Client: Here is the target, a T-lymphocyte surface antigen Ly-9-like protein from Perciformes: MEKLTGFLLLLAALNFALAQDEVTPTYFKDGGELTLDVRPPPPEPLYNILWIINGNLVAEWIKDQVTGSVLVPLTYYRPFNGRTTLDVTTGRLVINNMTKADMGLYSVEVNNKVQNERYNAVLMKEVPQPEVVAPETCSPALDNCTLTCDADTTDAGPVTYSWKMGDGEWKESGKEMTITCRIKNPVSEKESTP

The starting antibody Fv has these heavy (HC) and light (LC) variable domains: VH: QVQLQESGPGLVKPSETLSLTCAVSGYSISGGYSLGWIRQPPGKGLEWIGSIYHSRIIHYNPSLKSRVTISVDTSKNQFSLKLSSVTAADTAVYYCAGGRGFGLRYDNWGQGTLVTVSS VL: QSVLTQPPSVSAAPGQKVTISCSGSSSNLEFSGFSWYQQLPGTAPKLLIYDDDKRPSGIPDRFSGSKSGTSATLGITGLQTGDEADYYCGTEDSSNTLVFGGGTKLEIK

Backbone model:
Amino acid sequence: MEKLTGFLLLLAALNFALAQDEVTPTYFKDGGELTLDVRPPPPEPLYNILWIINGNLVAEWIKDQVTGSVLVPLTYYRPFNGRTTLDVTTGRLVINNMTKADMGLYSVEVNNKVQNERYNAVLMKEVPQPEVVAPETCSPALDNCTLTCDADTTDAGPVTYSWKMGDGEWKESGKEMTITCRIKNPVSEKESTP
Amino acid sequence: QVQLQESGPGLVKPSETLSLTCAVSGYSISGGYSLGWIRQPPGKGLEWIGSIYHSRIIHYNPSLKSRVTISVDTSKNQFSLKLSSVTAADTAVYYCAGGRGFGLRYDNWGQGTLVTVSS
Amino acid sequence: QSVLTQPPSVSAAPGQKVTISCSGSSSNLEFSGFSWYQQLPGTAPKLLIYDDDKRPSGIPDRFSGSKSGTSATLGITGLQTGDEADYYCGTEDSSNTLVFGGGTKLEIK
């Protein structure tokens, strides 16, 4: 009881003192690429870098700060080995062939300092092919005819809708407008045929 | 030269908490170093208890996870084991071990300390 | 949780060669690096091989290691009476759990 109470008080104090840790949502599609940067860029050359997801190592590289000798060579950890690269100059991490199992909270330590910005990697489905549909009651005799950008966006949300007339500019609007529509999420976009 | 030395009580009563400390000299435990606790019941094989890497990343043996806590004191270059609710089955020689880099490359071992769980 | 299986004992004459096997039970071990430890009676284990086939400084080249899939092999040539010990394989699985084999007693006859 006392240890748990003290631990909870410490956690509360750390959260208050650390205030405004930044968690950036970062979206990827199944089989896609994830790129994470160290932000802000470190002001000094890097001598150690550790990327971590949910408390586990993704990649690391560690030099002795004084001698410059490599203590831990550039190493990638399962399941990221074979599809991940770390740029030891910038700290940039690139992971290919992302899957649902790769979702989670990514963080980085550079030069013995855990960075405040963290990335929540979340899988998102590509938007479906939309169709412009009109009710059968549409006719030239009516002043207006409401068109719908019809698509099943289950598990692809949140989405935004845009419309254009012919080769005109795209205008963001609701789900209903004229002629050609585009549905977009952070990882994909698709247009209807006119 | 890296050296490791276990310390702590050699006798623990059933249901109490086993507590050990490992002092590390010759290398900073914050410098990409793996530290682990391994135990060996008399006449039996090695069992990994848990590890800490770079003083930040902790993993536990799933069979012991509910009872084990590993912690570190970087100012003293030490790490510790607590194993709660012990029984006679926890009687063993307890080793601390370490090596550079993540993973099972323990090239430095303490001498081991026998901990007996008995009434 | 992964399991590593070793024969309980092997024996050979001085000057001969022996191999000790370590068989992994899980695909979680496919990309893991294997280590081998020697434990002389009454002593702490000593690292012989790490990362499948690498020797620490001071380990003679008559000790060798290899890996095939989820299994590993320790080879010892030019056997000496001082090689009589228990030998443990170990690895880290894909969930970062370290596991040791059950150990193999080497008898020099």

Where do they meet?

Consultant: On target strands carrying Leu50, Ile52, Asn56, Leu57, Glu60, Tyr77 and Glu109, with loop residues such as Leu71, Arg78 and Val114 nearby. Binder residues are marked HC or LC and numbered sequentially along each chain; unmarked ones are the target's. All structures and outcomes here are model predictions, untested by experiment.

Client: Can you tell me how binding shifts, if at all, with LC Ser27Asn?

Consultant: It isn't predicted to shift. Neither side chain keeps contact with the target from this CDR-L1 position, so the starting design remains the parent.

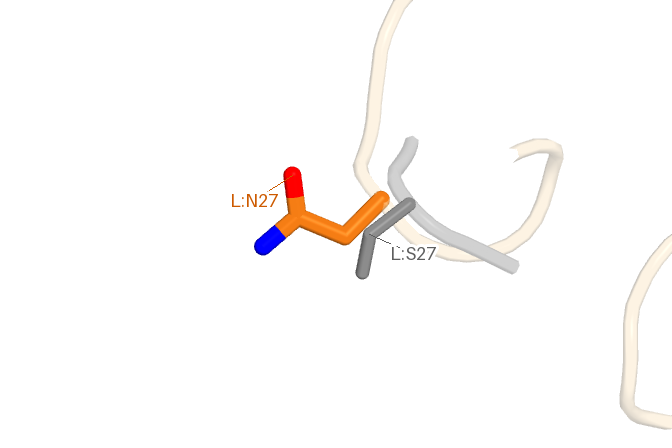
LC Ser27Asn, with no target residue close enough to draw; close-ups show old side chains in gray, new ones in orange and target residues in blue. Each close-up shows one of several predicted models, with close polar atoms joined by dashes; only those that persist from model to model count as bonds in the text.

Client: Does LC Ser94Gly favour binding or disfavour it?

Consultant: Neither, the model suggests. This CDR-L3 serine only grazes Arg78, so glycine probably gives up little. LC Asn96 gains packing against Asn56, but the parent stays.

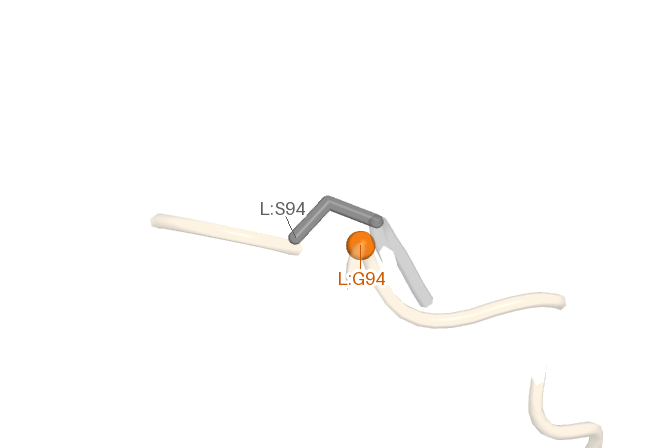
LC Ser94Gly, with no target residue near enough to show.

Client: Following HC Gly101Lys, how does the binder compare with the parent?

Consultant: It is predicted to bind worse, and we keep glycine. That CDR-H3 residue just brushes Val72, and with lysine no reliable pose emerges. A long, charged side chain may not fit there, or the loop may need glycine's flexibility.

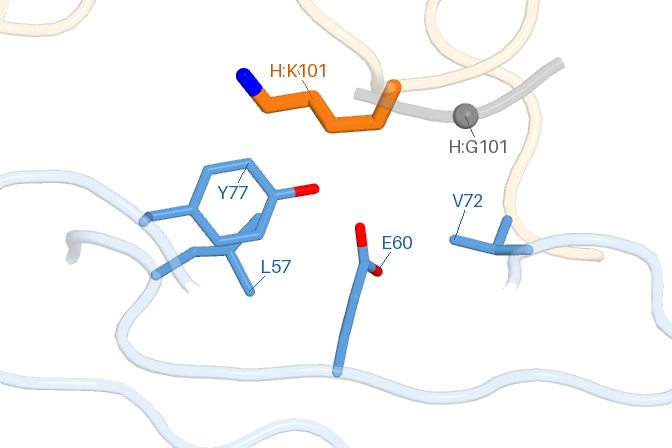
HC Gly101Lys laid onto the parent's pose, with target Leu57, Glu60, Val72 and Tyr77.

Client: After HC Ile57Thr, does the binder hold the target more or less avidly?

Consultant: Far less avidly, by prediction, so isoleucine stays. It rests in CDR-H2 against the target's Ile52 and Leu57, while the variant cannot be placed with confidence. Threonine is smaller and more polar, and probably covers that hydrophobic patch poorly.

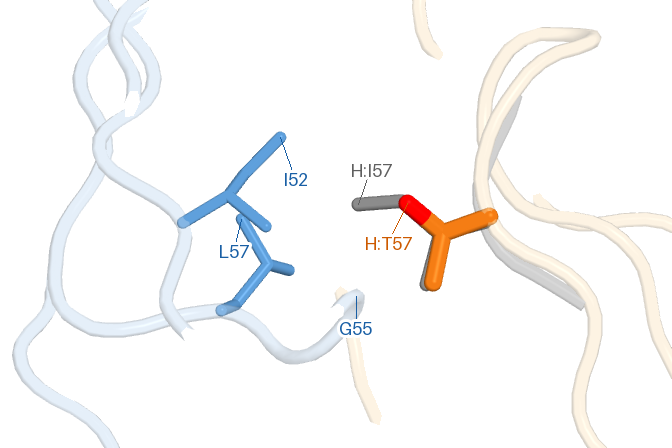
HC Ile57Thr laid onto the parent's pose, with target Ile52, Gly55 and Leu57.

Client: True or false: the HC Gly31Asn variant would outperform the parent.

Consultant: True, it is expected to bind better, and it becomes the parent. Glycine in CDR-H1 hardly reaches Leu71, whereas asparagine packs against it. The gain plausibly comes from adding a side chain where there was none.

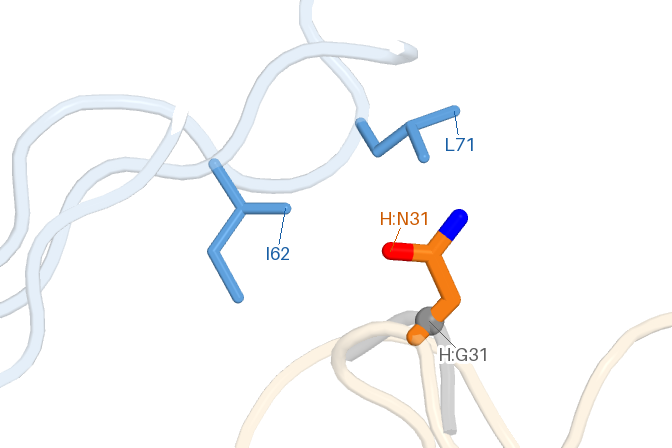
HC Gly31Asn, with target Ile62 and Leu71.

Client: Does HC His54Gly cost us anything in binding?

Consultant: Yes, a great deal of predicted binding is lost, so histidine stays. Its ring, in CDR-H2, lies against Leu50 and hydrogen-bonds to Glu109. Glycine can do neither, which likely explains why the model finds no convincing pose.

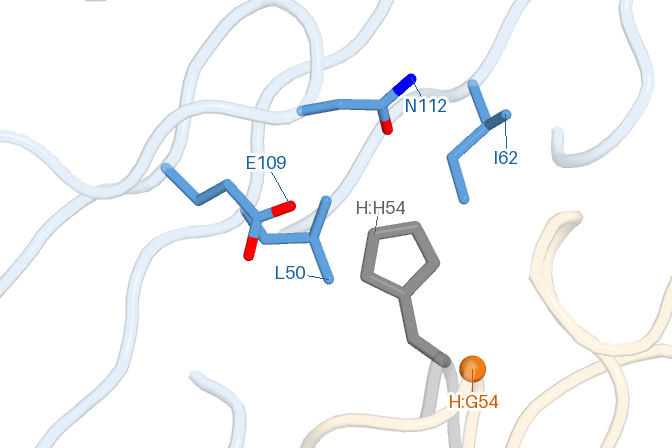
HC His54Gly, with target Leu50, Ile62, Glu109 and Asn112.

Client: How does binding shift, if at all, with HC Arg56Phe?

Consultant: Computed binding stays about level, and the parent stands. Arginine forms a salt bridge with Glu109 and packs on Val114; phenylalanine instead settles against Leu50 and Ile52. The pose moves, HC His54 switches its hydrogen bond from Glu109 to Glu60, and LC Asn96 loses its bond to Asn56. New hydrophobic packing seems to offset the lost polar contacts.

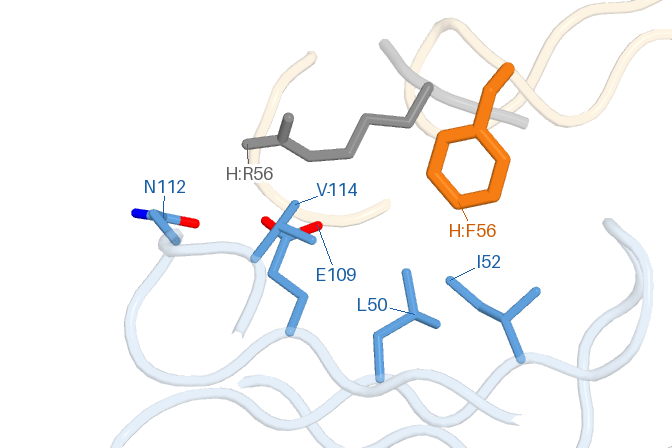
HC Arg56Phe, with target Leu50, Ile52, Glu109 and Val114.

Client: Does LC Asn96Thr favour binding or disfavour it?

Consultant: Neither, in the predictions, so asparagine remains. It hydrogen-bonds to Asn56 from CDR-L3, while threonine makes only glancing contact. That bond apparently contributes little.

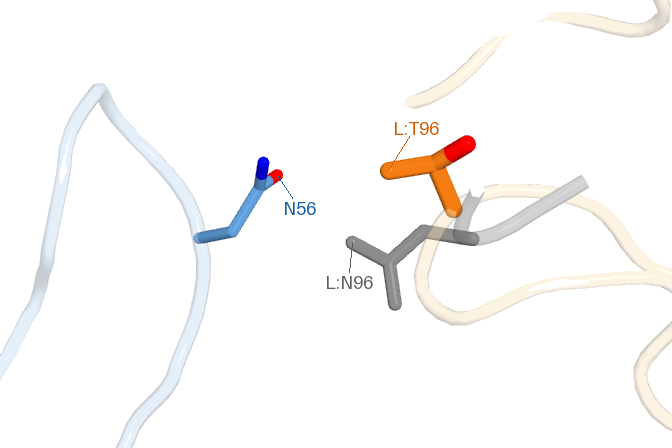
LC Asn96Thr, with target Asn56.

Client: Following HC Ile57Tyr, how does the binder compare with the parent?

Consultant: It binds better in the model and becomes the new parent. Isoleucine packs on Ile52 and Leu57; tyrosine gives up the Leu57 contact here, but keeps Ile52 and adds a hydrogen bond to Glu109. A ring tipped with a hydroxyl seems suited to a hydrophobic patch bordered by a carboxylate.

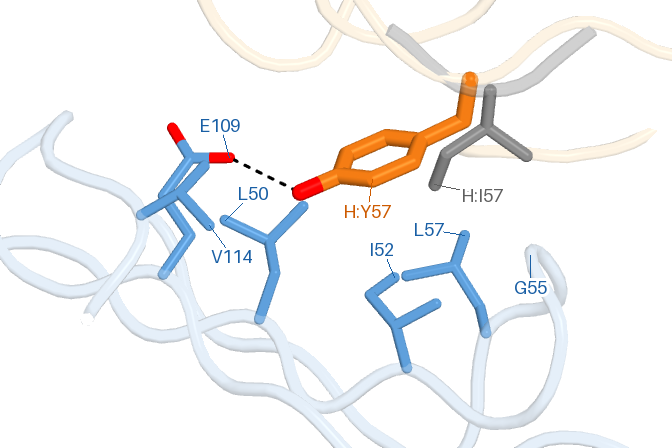
HC Ile57Tyr, with target Ile52, Leu57 and Glu109.

Client: After HC Phe102Asp, does it bind more or less avidly?

Consultant: Much less avidly, the model indicates, so phenylalanine stays. Its ring sits in CDR-H3 against Leu57 and Tyr77, whereas aspartate scarcely touches Tyr77. The lost packing is the likely cause, and a negative charge near Glu60 may add to it.

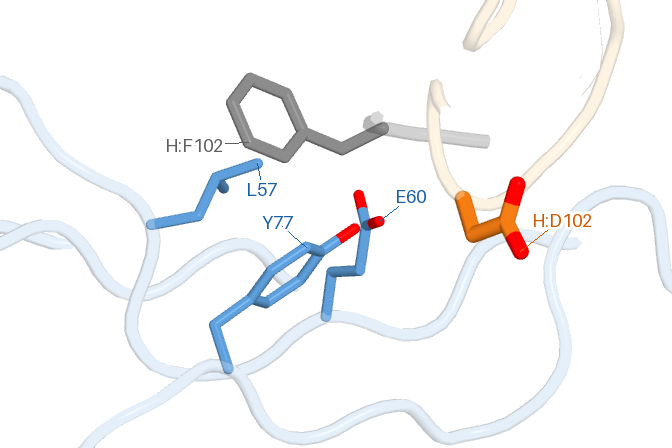
HC Phe102Asp, with target Leu57, Glu60 and Tyr77.

Client: True or false: the LC Asn96Ser variant would outperform the parent.

Consultant: False, the two are predicted to tie, and the parent is kept. Serine retains the hydrogen bond to Asn56 without asparagine's packing, while HC Arg56 gains packing on Glu109. Side-chain size seems to matter little here.

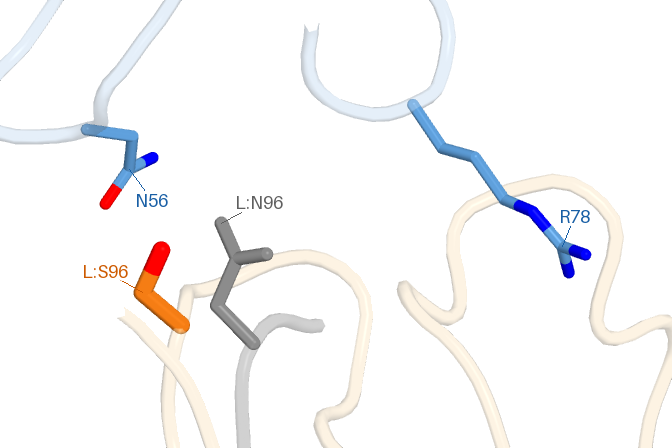
LC Asn96Ser, with target Asn56 and Arg78.

Client: Does HC Tyr57Phe cost us anything?

Consultant: Yes, modelled binding falls sharply, so tyrosine stays. Phenylalanine packs on Ile52 and Leu57 but cannot hydrogen-bond to Glu109, and HC Arg56 loses contact with Val114. Only the hydroxyl differs, which points to that bond. Isoleucine manages without one, though, so perhaps the larger ring pays off only when its tip can pair with the glutamate.

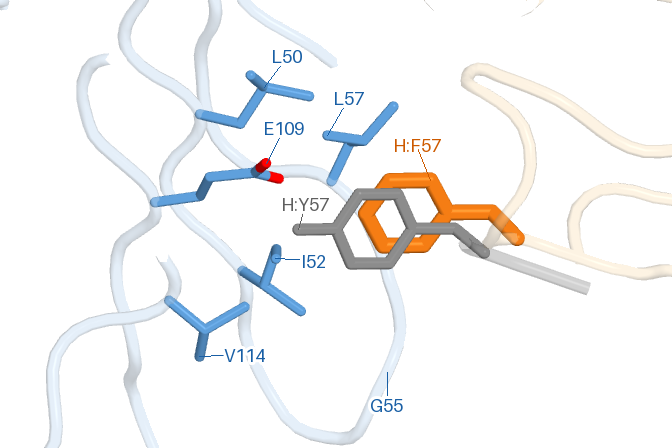
HC Tyr57Phe, with target Ile52, Leu57, Glu109 and Val114.

Client: Can you tell me whether binding shifts with LC Asn96Arg?

Consultant: No real shift is predicted, and the parent stands. Arginine still packs on Asn56 but trades the hydrogen bond there for one to the Arg78 backbone, apparently an even exchange.

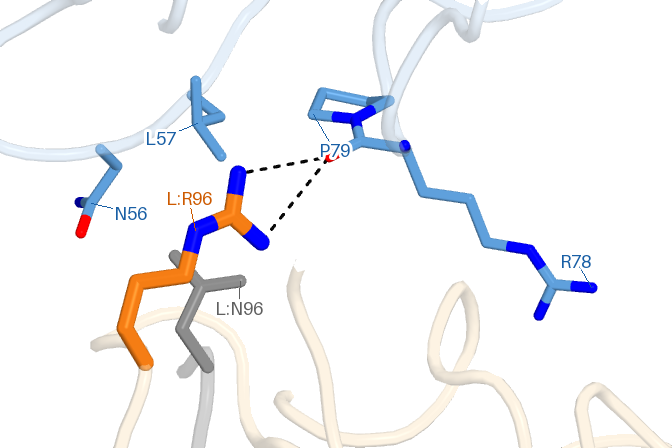
LC Asn96Arg, with target Asn56, Leu57, Arg78 and Pro79.

Client: Does HC Gly103Ser favour binding or disfavour it?

Consultant: It favours predicted binding, and is carried forward. Glycine has no lasting target contact, and serine only brushes Tyr77. However, neighbouring HC Phe102 gains packing on Asn56 and a backbone hydrogen bond to Glu60. Serine may therefore act indirectly, by steadying CDR-H3.

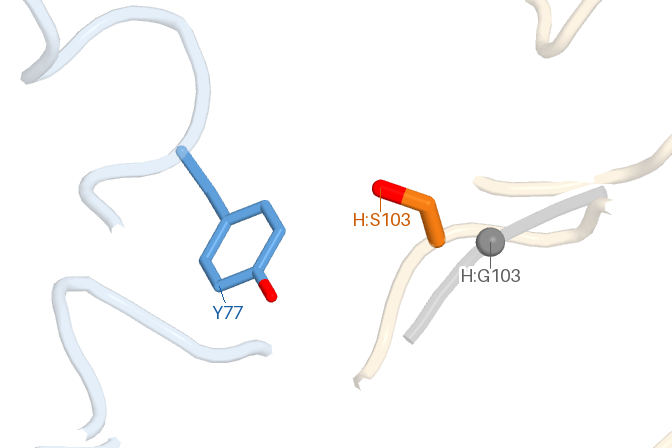
HC Gly103Ser, with target Tyr77.

Client: Which design comes out best overall?

Consultant: The one combining HC Gly31Asn, Ile57Tyr and Gly103Ser. It is predicted to bind far better than the start, with a confidently modelled interface: VH: QVQLQESGPGLVKPSETLSLTCAVSGYSISNGYSLGWIRQPPGKGLEWIGSIYHSRYIHYNPSLKSRVTISVDTSKNQFSLKLSSVTAADTAVYYCAGGRGFSLRYDNWGQGTLVTVSS VL: QSVLTQPPSVSAAPGQKVTISCSGSSSNLEFSGFSWYQQLPGTAPKLLIYDDDKRPSGIPDRFSGSKSGTSATLGITGLQTGDEADYYCGTEDSSNTLVFGGGTKLEIK

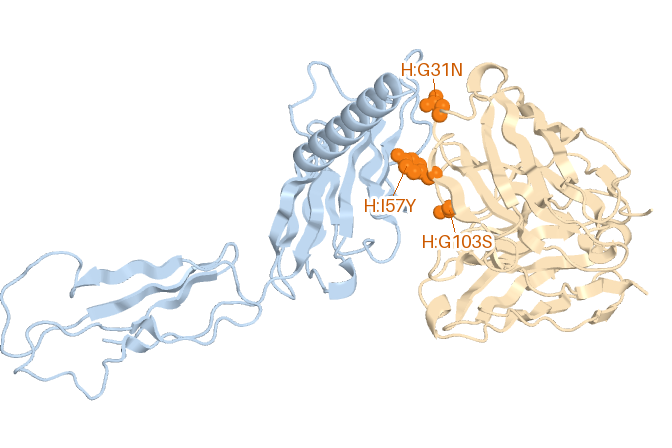
The whole final complex, with the target in pale blue, the binder in pale orange and side chains that differ from the start as orange spheres.

Client: So what does this target want from a binder?

Consultant: The predictions favour heavy-chain rings that cover hydrophobic residues and pair with the glutamates beside them. HC Tyr57 covers Ile52 and Leu57 in the final model, HC His54 covers Leu50, and both hydrogen-bond to Glu109. HC Tyr53 packs on Leu57 and bonds to Glu60, although no variant probes it. HC Phe102 supplies an aromatic face for Leu57 and Tyr77. Around that core, the model prefers asparagine at HC 31, against Leu71, and serine at HC 103.

HC 56 accepts arginine or, with a shifted pose, phenylalanine, and the changes at LC 27, 94 and 96 make little predicted difference. The predictions argue against stripping the ring from HC 54, putting threonine or phenylalanine at HC 57, and introducing lysine at HC 101 or aspartate at HC 102.